Interviewer: The target is an N-acetyltransferase domain-containing protein from Cuniculiplasma: MQREELQEHVVRRIEPYEIKRAMEISQKSLSERYSRDLMMEIYQGWPDGFIVYSVRDRIFGFLAGKKVTQSEARILMLATEEKYRSLGIGGEIIENFIQTCQIYGFITVRLEVRTDNRRGIEFYQRHGFMVTSILRNYYSDGSDAYVMWKQLV

The starting design is a 93-residue minibinder: GEITAYVNENGNLVIETENGEVEINLKEELSKLTGDRLVVKLPEKLSEQLGITVYLLFEPLSDTMAEVTVIIATKSGRLYWFEFIQPYKKKEQ

Predicted starting complex, target first:
Amino acid sequence: MQREELQEHVVRRIEPYEIKRAMEISQKSLSERYSRDLMMEIYQGWPDGFIVYSVRDRIFGFLAGKKVTQSEARILMLATEEKYRSLGIGGEIIENFIQTCQIYGFITVRLEVRTDNRRGIEFYQRHGFMVTSILRNYYSDGSDAYVMWKQLV
Amino acid sequence: GEITAYVNENGNLVIETENGEVEINLKEELSKLTGDRLVVKLPEKLSEQLGITVYLLFEPLSDTMAEVTVIIATKSGRLYWFEFIQPYKKKEQ
Repeated sequence: MQREELQEHVVRRIEPYEIKRAMEISQKSLSERYSRDLMMEIYQGWPDGFIVYSVRDRIFGFLAGKKVTQSEARILMLATEEKYRSLGIGGEIIENFIQTCQIYGFITVRLEVRTDNRRGIEFYQRHGFMVTSILRNYYSDGSDAYVMWKQLV
Repeated sequence: GEITAYVNENGNLVIETENGEVEINLKEELSKLTGDRLVVKLPEKLSEQLGITVYLLFEPLSDTMAEVTVIIATKSGRLYWFEFIQPYKKKEQ
């Protein structure tokens, strides 16, 4: 994807047919496997919280969000096409999601991230998330997770 | 209402809802597949009659076979997902 094509991007809610491409991105980019049924359940629970980065009707990254309570939202997945990872795609997606959360009246956003994912932790910290706790043996391979939170004011 | 989808003996996709059914000529729709994918959204009038939005996603598996993914959204936001493998004749480039 060329620099010019990135300038013509759109960050928007997912269309249902794009779930198939989101699954493909997640399978190549995330350590955990997420089923079709789970992706559909996430969409059905909060379609506006399922955000994509699109260039000419092709998505290159996505965020799948969930309403936890009336005041708390959760990022379940954030993935970008591997070879385009350093192009700021994730940052634009997460900032759009934060704005969506503010429109919905959420006060906090929560996520989990692998403790050995230094780049991911730094990414979330740049977007105002803070590590608050650790979940031992959280992932299927026995790896730990940090719980990270962002206060929306 | 439950929604079902299947390919009948004539090779047509049938979608059944509590508000009626629609039959789609897959051979005709697949003839439009010229690249690595084609997305077809059913007409607004039909979608309103049935209370659903239907997307057909066509993707080549080979020169002679394509995957057909049928994704149906209800007004309440519920999704239904069906997958079929169908023969197709690749259109000239």

How does it sit?

Designer: Its strands lie against target helices, covering P16, Y17, M40 and Y43, with acidic side chains meeting the target's K20 and R36. Every structure here is computed, and every binding outcome comes from a predicted rating of the interface, not a measurement.

Interviewer: The first mutant has I71F and R78K. Binder I71 rests on target P16 and Y17, while R78 grazes Q44. What happens?

Designer: The pair is expected to reduce affinity. F71 and K78 keep the same partners. Binder D36 and R37 reach target R58 and D57, but binder L57 loses K20 and L79 loses P16. Those losses may outweigh the gains.

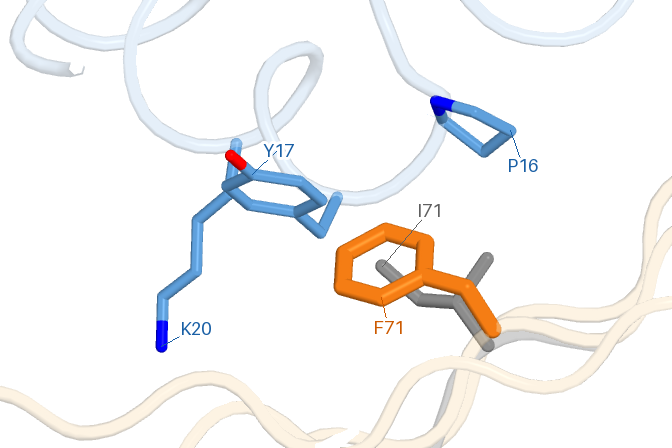
I71F beside target P16, Y17 and K20, with the old side chain gray, the new one orange and target residues blue. Only one of the repeated predictions is pictured each time, with dashes for its possible hydrogen bonds; the text counts only contacts that most of the models share.

Interviewer: What about V39T, L79P and E83K? V39 touches target Y17, and E83 forms a salt bridge with R36. L79 nestles among P16, M40, Y43 and Q44, its backbone hydrogen-bonding to Q44.

Designer: A large drop in affinity is expected, and no reliable pose emerges. Proline can distort a strand and lacks a backbone NH, while lysine could repel R36. Either might contribute.

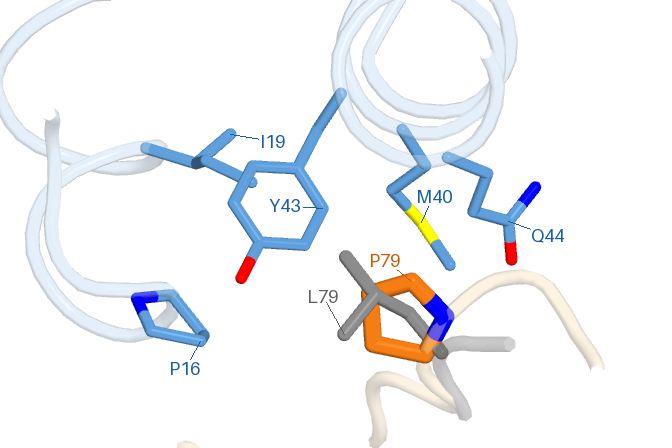
L79P laid onto the earlier pose, with target P16, I19, M40, Y43 and Q44.

Interviewer: Suppose those contacts with target Y17 and R36 are changed through V39I and E83L?

Designer: That is expected to reduce affinity sharply. I39 still meets Y17, but L83 has no lasting partner. Binder Y55 also loses its hydrogen bond to E15, and L57 leaves K20. Removing the salt bridge is a plausible cost, though not an isolated one.

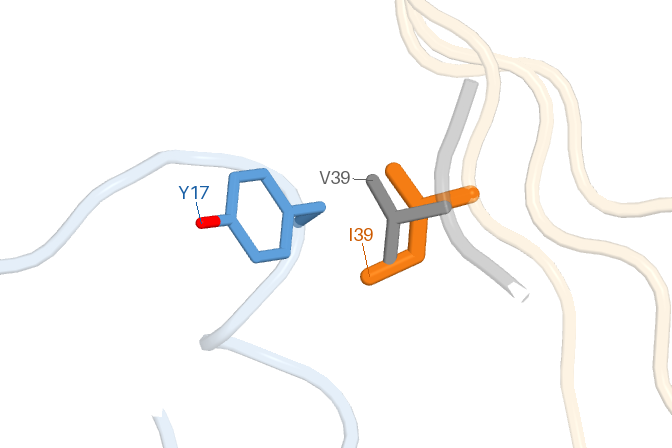
V39I beside target Y17.

Interviewer: Now T69S with I71F, again on the starting design. T69 hydrogen-bonds to target K20, and I71 covers P16 and Y17.

Designer: This mutant is expected to enhance affinity and becomes the best design so far. S69 keeps the hydrogen bond, and F71 meets both target rings. Binder D36 gains a salt bridge to R58, and R37 a hydrogen bond to D57's backbone. The earlier F71 mutant makes those too, so contacts hardly explain the difference. Perhaps serine leaves the phenyl ring more room, or R78K was costly.

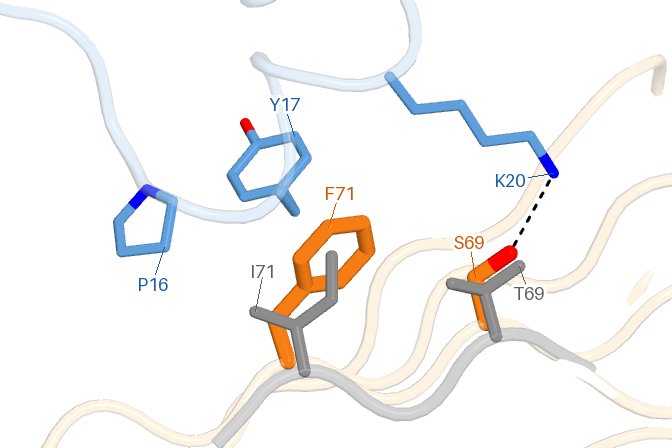
I71F and T69S with target P16, Y17 and K20.

Interviewer: On that background come G1M and A73Q. G1 has no stable target contact, and A73 just brushes P16.

Designer: Enhanced affinity is expected, so both swaps carry forward. M1 finds no partner, but Q73 hydrogen-bonds to target Y43, and L79 regains P16. Glutamine's longer reach is a likely reason, although M1 may contribute indirectly.

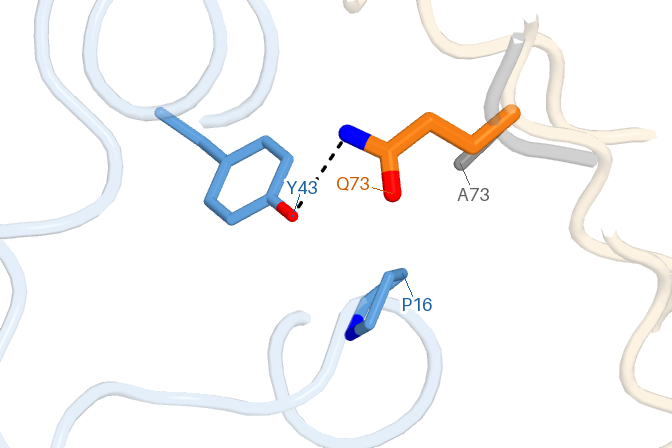
A73Q with target P16 and Y43.

Interviewer: How do R37S, S69E and F82D fare? R37 bonds to the backbone of target D57, close to the like-charged R58. S69 bonds to K20, and F82 has no regular partner.

Designer: They are expected to reduce affinity greatly, and the binder's placement becomes uncertain. Serine may be too short to reach D57, glutamate may crowd K20, and aspartate may destabilize its strand.

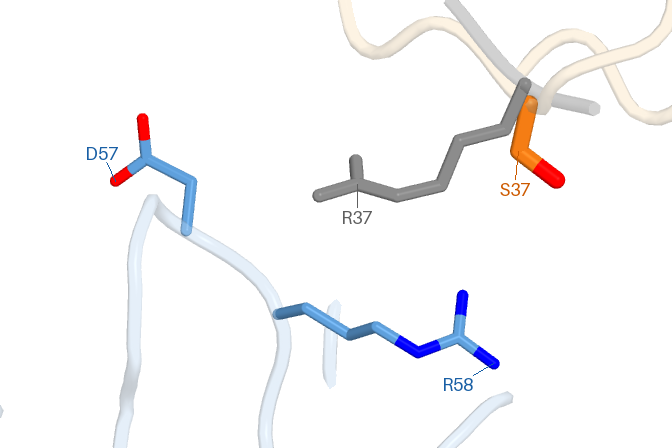
R37S laid onto the earlier pose, with target D57 and R58.

Interviewer: Take V39Y and E83D. V39 lies against target Y17, while E83 now only skims K20 and R36.

Designer: Affinity is expected to fall steeply. Y39 keeps Y17, and D83 forms a salt bridge with R36. Binder R37, however, trades D57 for a salt bridge with E24. Tyrosine's bulk or aspartate's shorter reach may shift the fit, despite the added charge pairs.

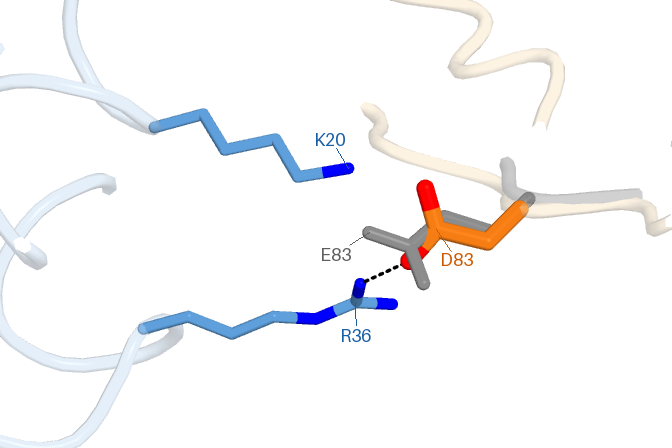
E83D with target K20 and R36.

Interviewer: And L57W with F71L? Binder L57 lightly touches target Y17 and K20, and F71 sits on P16 and Y17.

Designer: Much lower affinity is expected. W57 presses against Y17 and K20, but L71 retains only P16. The loop links to D57 and R58 disappear, as does L79's contact with P16. Tryptophan apparently cannot make up for these losses, and may cause some.

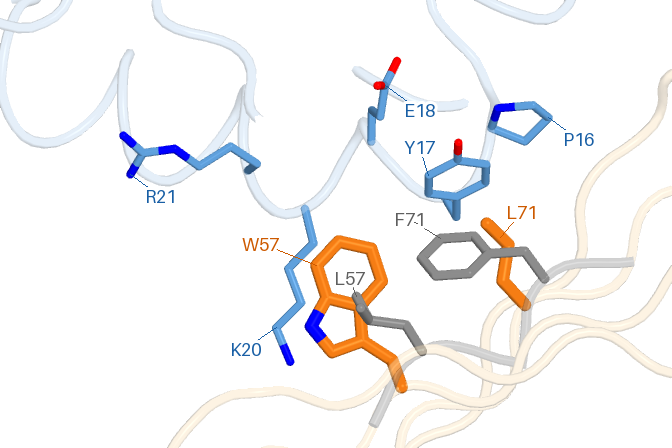
F71L and L57W with target P16, Y17, E18, K20 and R21.

Interviewer: Another mutant pairs F71V, on target P16 and Y17, with Q73E, at the hydrogen bond to Y43.

Designer: Together they are expected to reduce affinity substantially. V71 keeps both partners, and E73 still bonds to Y43 while leaning against it. Yet S69 loses K20, and the loop releases D57 and R58. The smaller valine or the added charge may unsettle the surrounding interface.

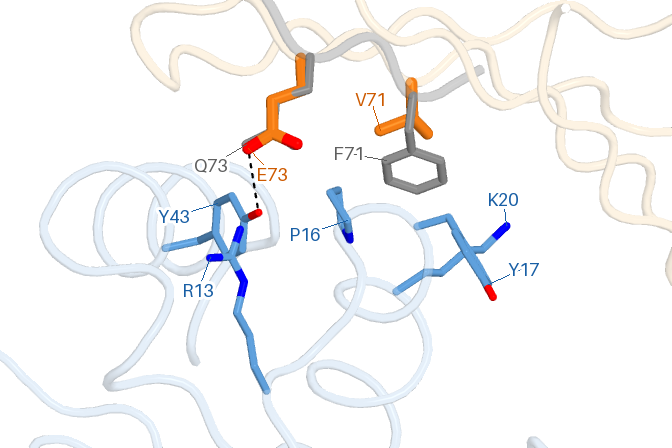
F71V and Q73E with target R13, P16, Y17, K20 and Y43.

Interviewer: What of V39L, F71M and Y80R? V39 meets target Y17, F71 meets P16 and Y17, and Y80 is at the edge of M40.

Designer: The expected loss of affinity is large. L39 stays on Y17 and R80 stays marginal, while M71 touches Y17 but loses P16. Flexible methionine may cover that patch less well than a flat ring, though the other swaps could matter too.

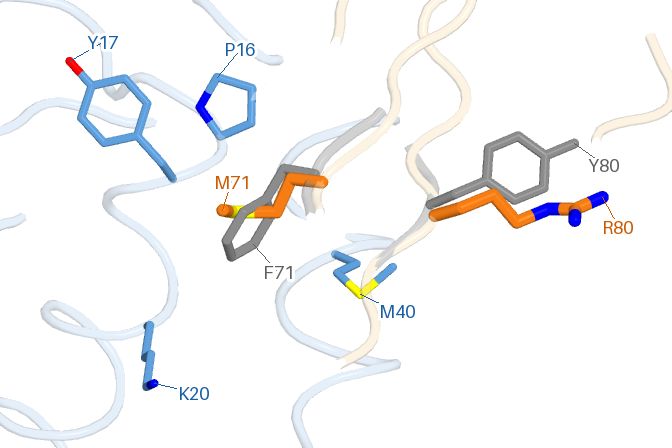
F71M and Y80R with target P16, Y17, K20 and M40.

Interviewer: Then T34Q and Y80F. T34 holds no target contact, and Y80 grazes M40.

Designer: Affinity is expected to stay essentially unchanged, so neither is kept. Q34 remains unpartnered, F80 still grazes M40, and binder W81 picks up I19. The hydroxyl at position 80 seems dispensable.

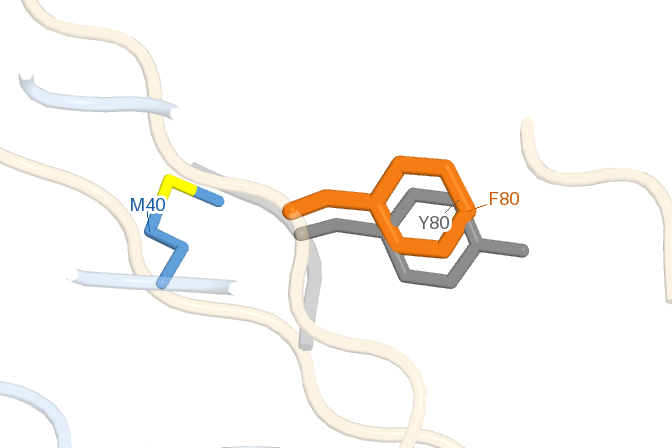
Y80F beside target M40.

Interviewer: Consider R37L and E67H. R37 bonds to target D57's backbone, and E67 forms a salt bridge with K20.

Designer: These are expected to reduce affinity considerably. L37 loses touch with the target, H67 scarcely meets K20, and D36 loses R58. Leucine's side chain cannot hydrogen-bond and histidine lacks the negative charge, so both sites probably suffer.

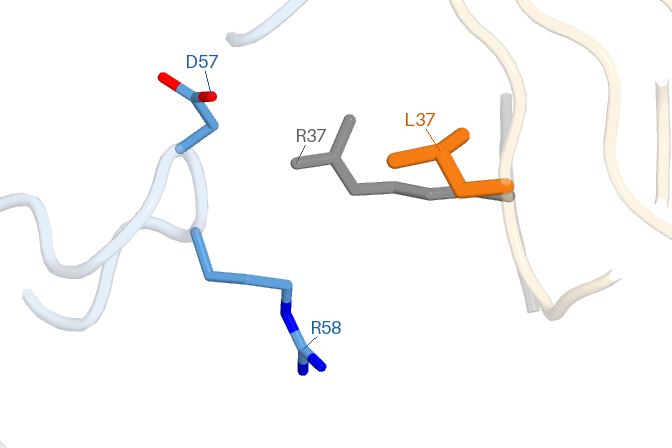
R37L with target D57 and R58.

Interviewer: What follows from F71Q, R78E and F82Q? F71 covers target P16 and Y17, R78 brushes Q44, and F82 has no consistent contact.

Designer: Far weaker affinity is expected, with no trustworthy pose to inspect. Polar glutamine probably suits the P16 and Y17 patch poorly, and replacing F82 could disturb the binder's own fold.

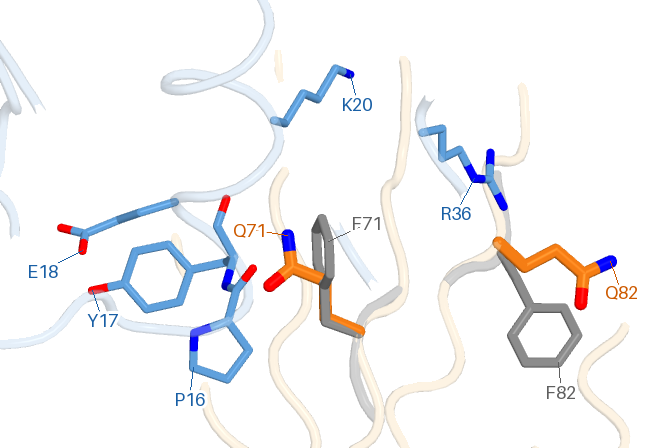
F82Q and F71Q laid onto the earlier pose, with target P16, Y17, E18, K20 and R36.

Interviewer: How about D36N and Y55F? Binder D36 pairs with target R58, and Y55 lies on P16 and Y17.

Designer: This mutant is expected to reduce affinity. F55 preserves the ring contacts, but neutral N36 loses the salt bridge. That is the visible cost, though the missing tyrosine hydroxyl may also count.

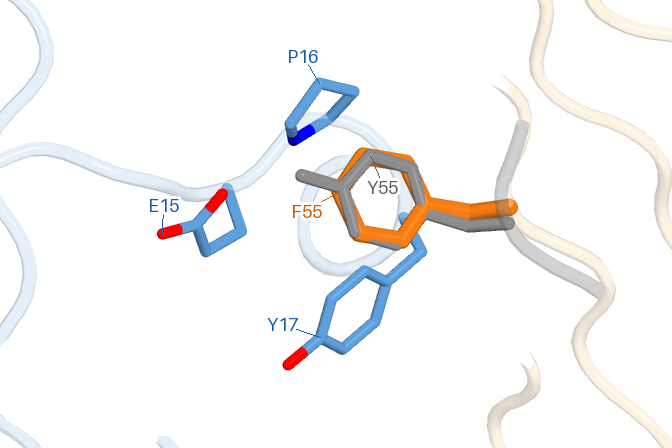
Y55F with target E15, P16 and Y17.

Interviewer: And Y6E, P43E and G51P? None of these binder positions has a persistent target contact.

Designer: They are expected to enhance affinity, and all carry forward. The new residues make no stable target contacts either, so contacts don't explain the gain. Altered strand geometry or overall charge might.

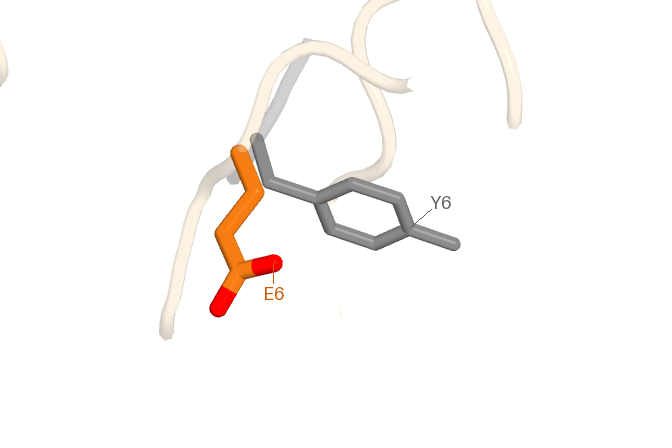
Y6E, with no target residue close enough to draw.

Interviewer: Which design is best overall?

Designer: That one, combining G1M, Y6E, P43E, G51P, T69S, I71F and A73Q. Its modelled interface is confident, and its expected affinity is far above the starting design's: MEITAEVNENGNLVIETENGEVEINLKEELSKLTGDRLVVKLEEKLSEQLPITVYLLFEPLSDTMAEVSVFIQTKSGRLYWFEFIQPYKKKEQ

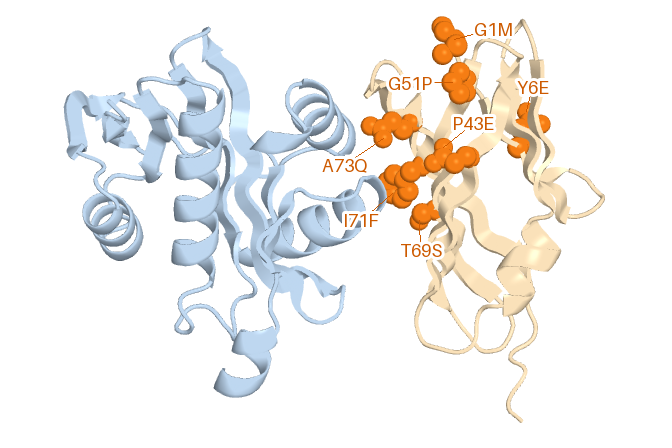
The final complex, target pale blue and binder pale orange, with side chains that differ from the start as orange spheres.

Interviewer: What does this target want from a binder?

Designer: The predictions favor nonpolar cover for target P16 and Y17, supplied by compact V39 and aromatic Y55 and F71, the last alongside S69. Binder L79 and W81 cover the area around M40, and their backbones hydrogen-bond to Q44 and R36. Target K20 is met by acidic E59, E67 and E83 and by S69's hydroxyl. At the edges, Q73 bonds to Y43, and R37 to D57's backbone.

They disfavor enlarging binder V39, replacing F71 with leucine, valine, methionine or glutamine, putting proline at 79, and removing the charges at 36, 37, 67 or 83. Since swaps always come in groups, these cautions apply most firmly to the combinations tried.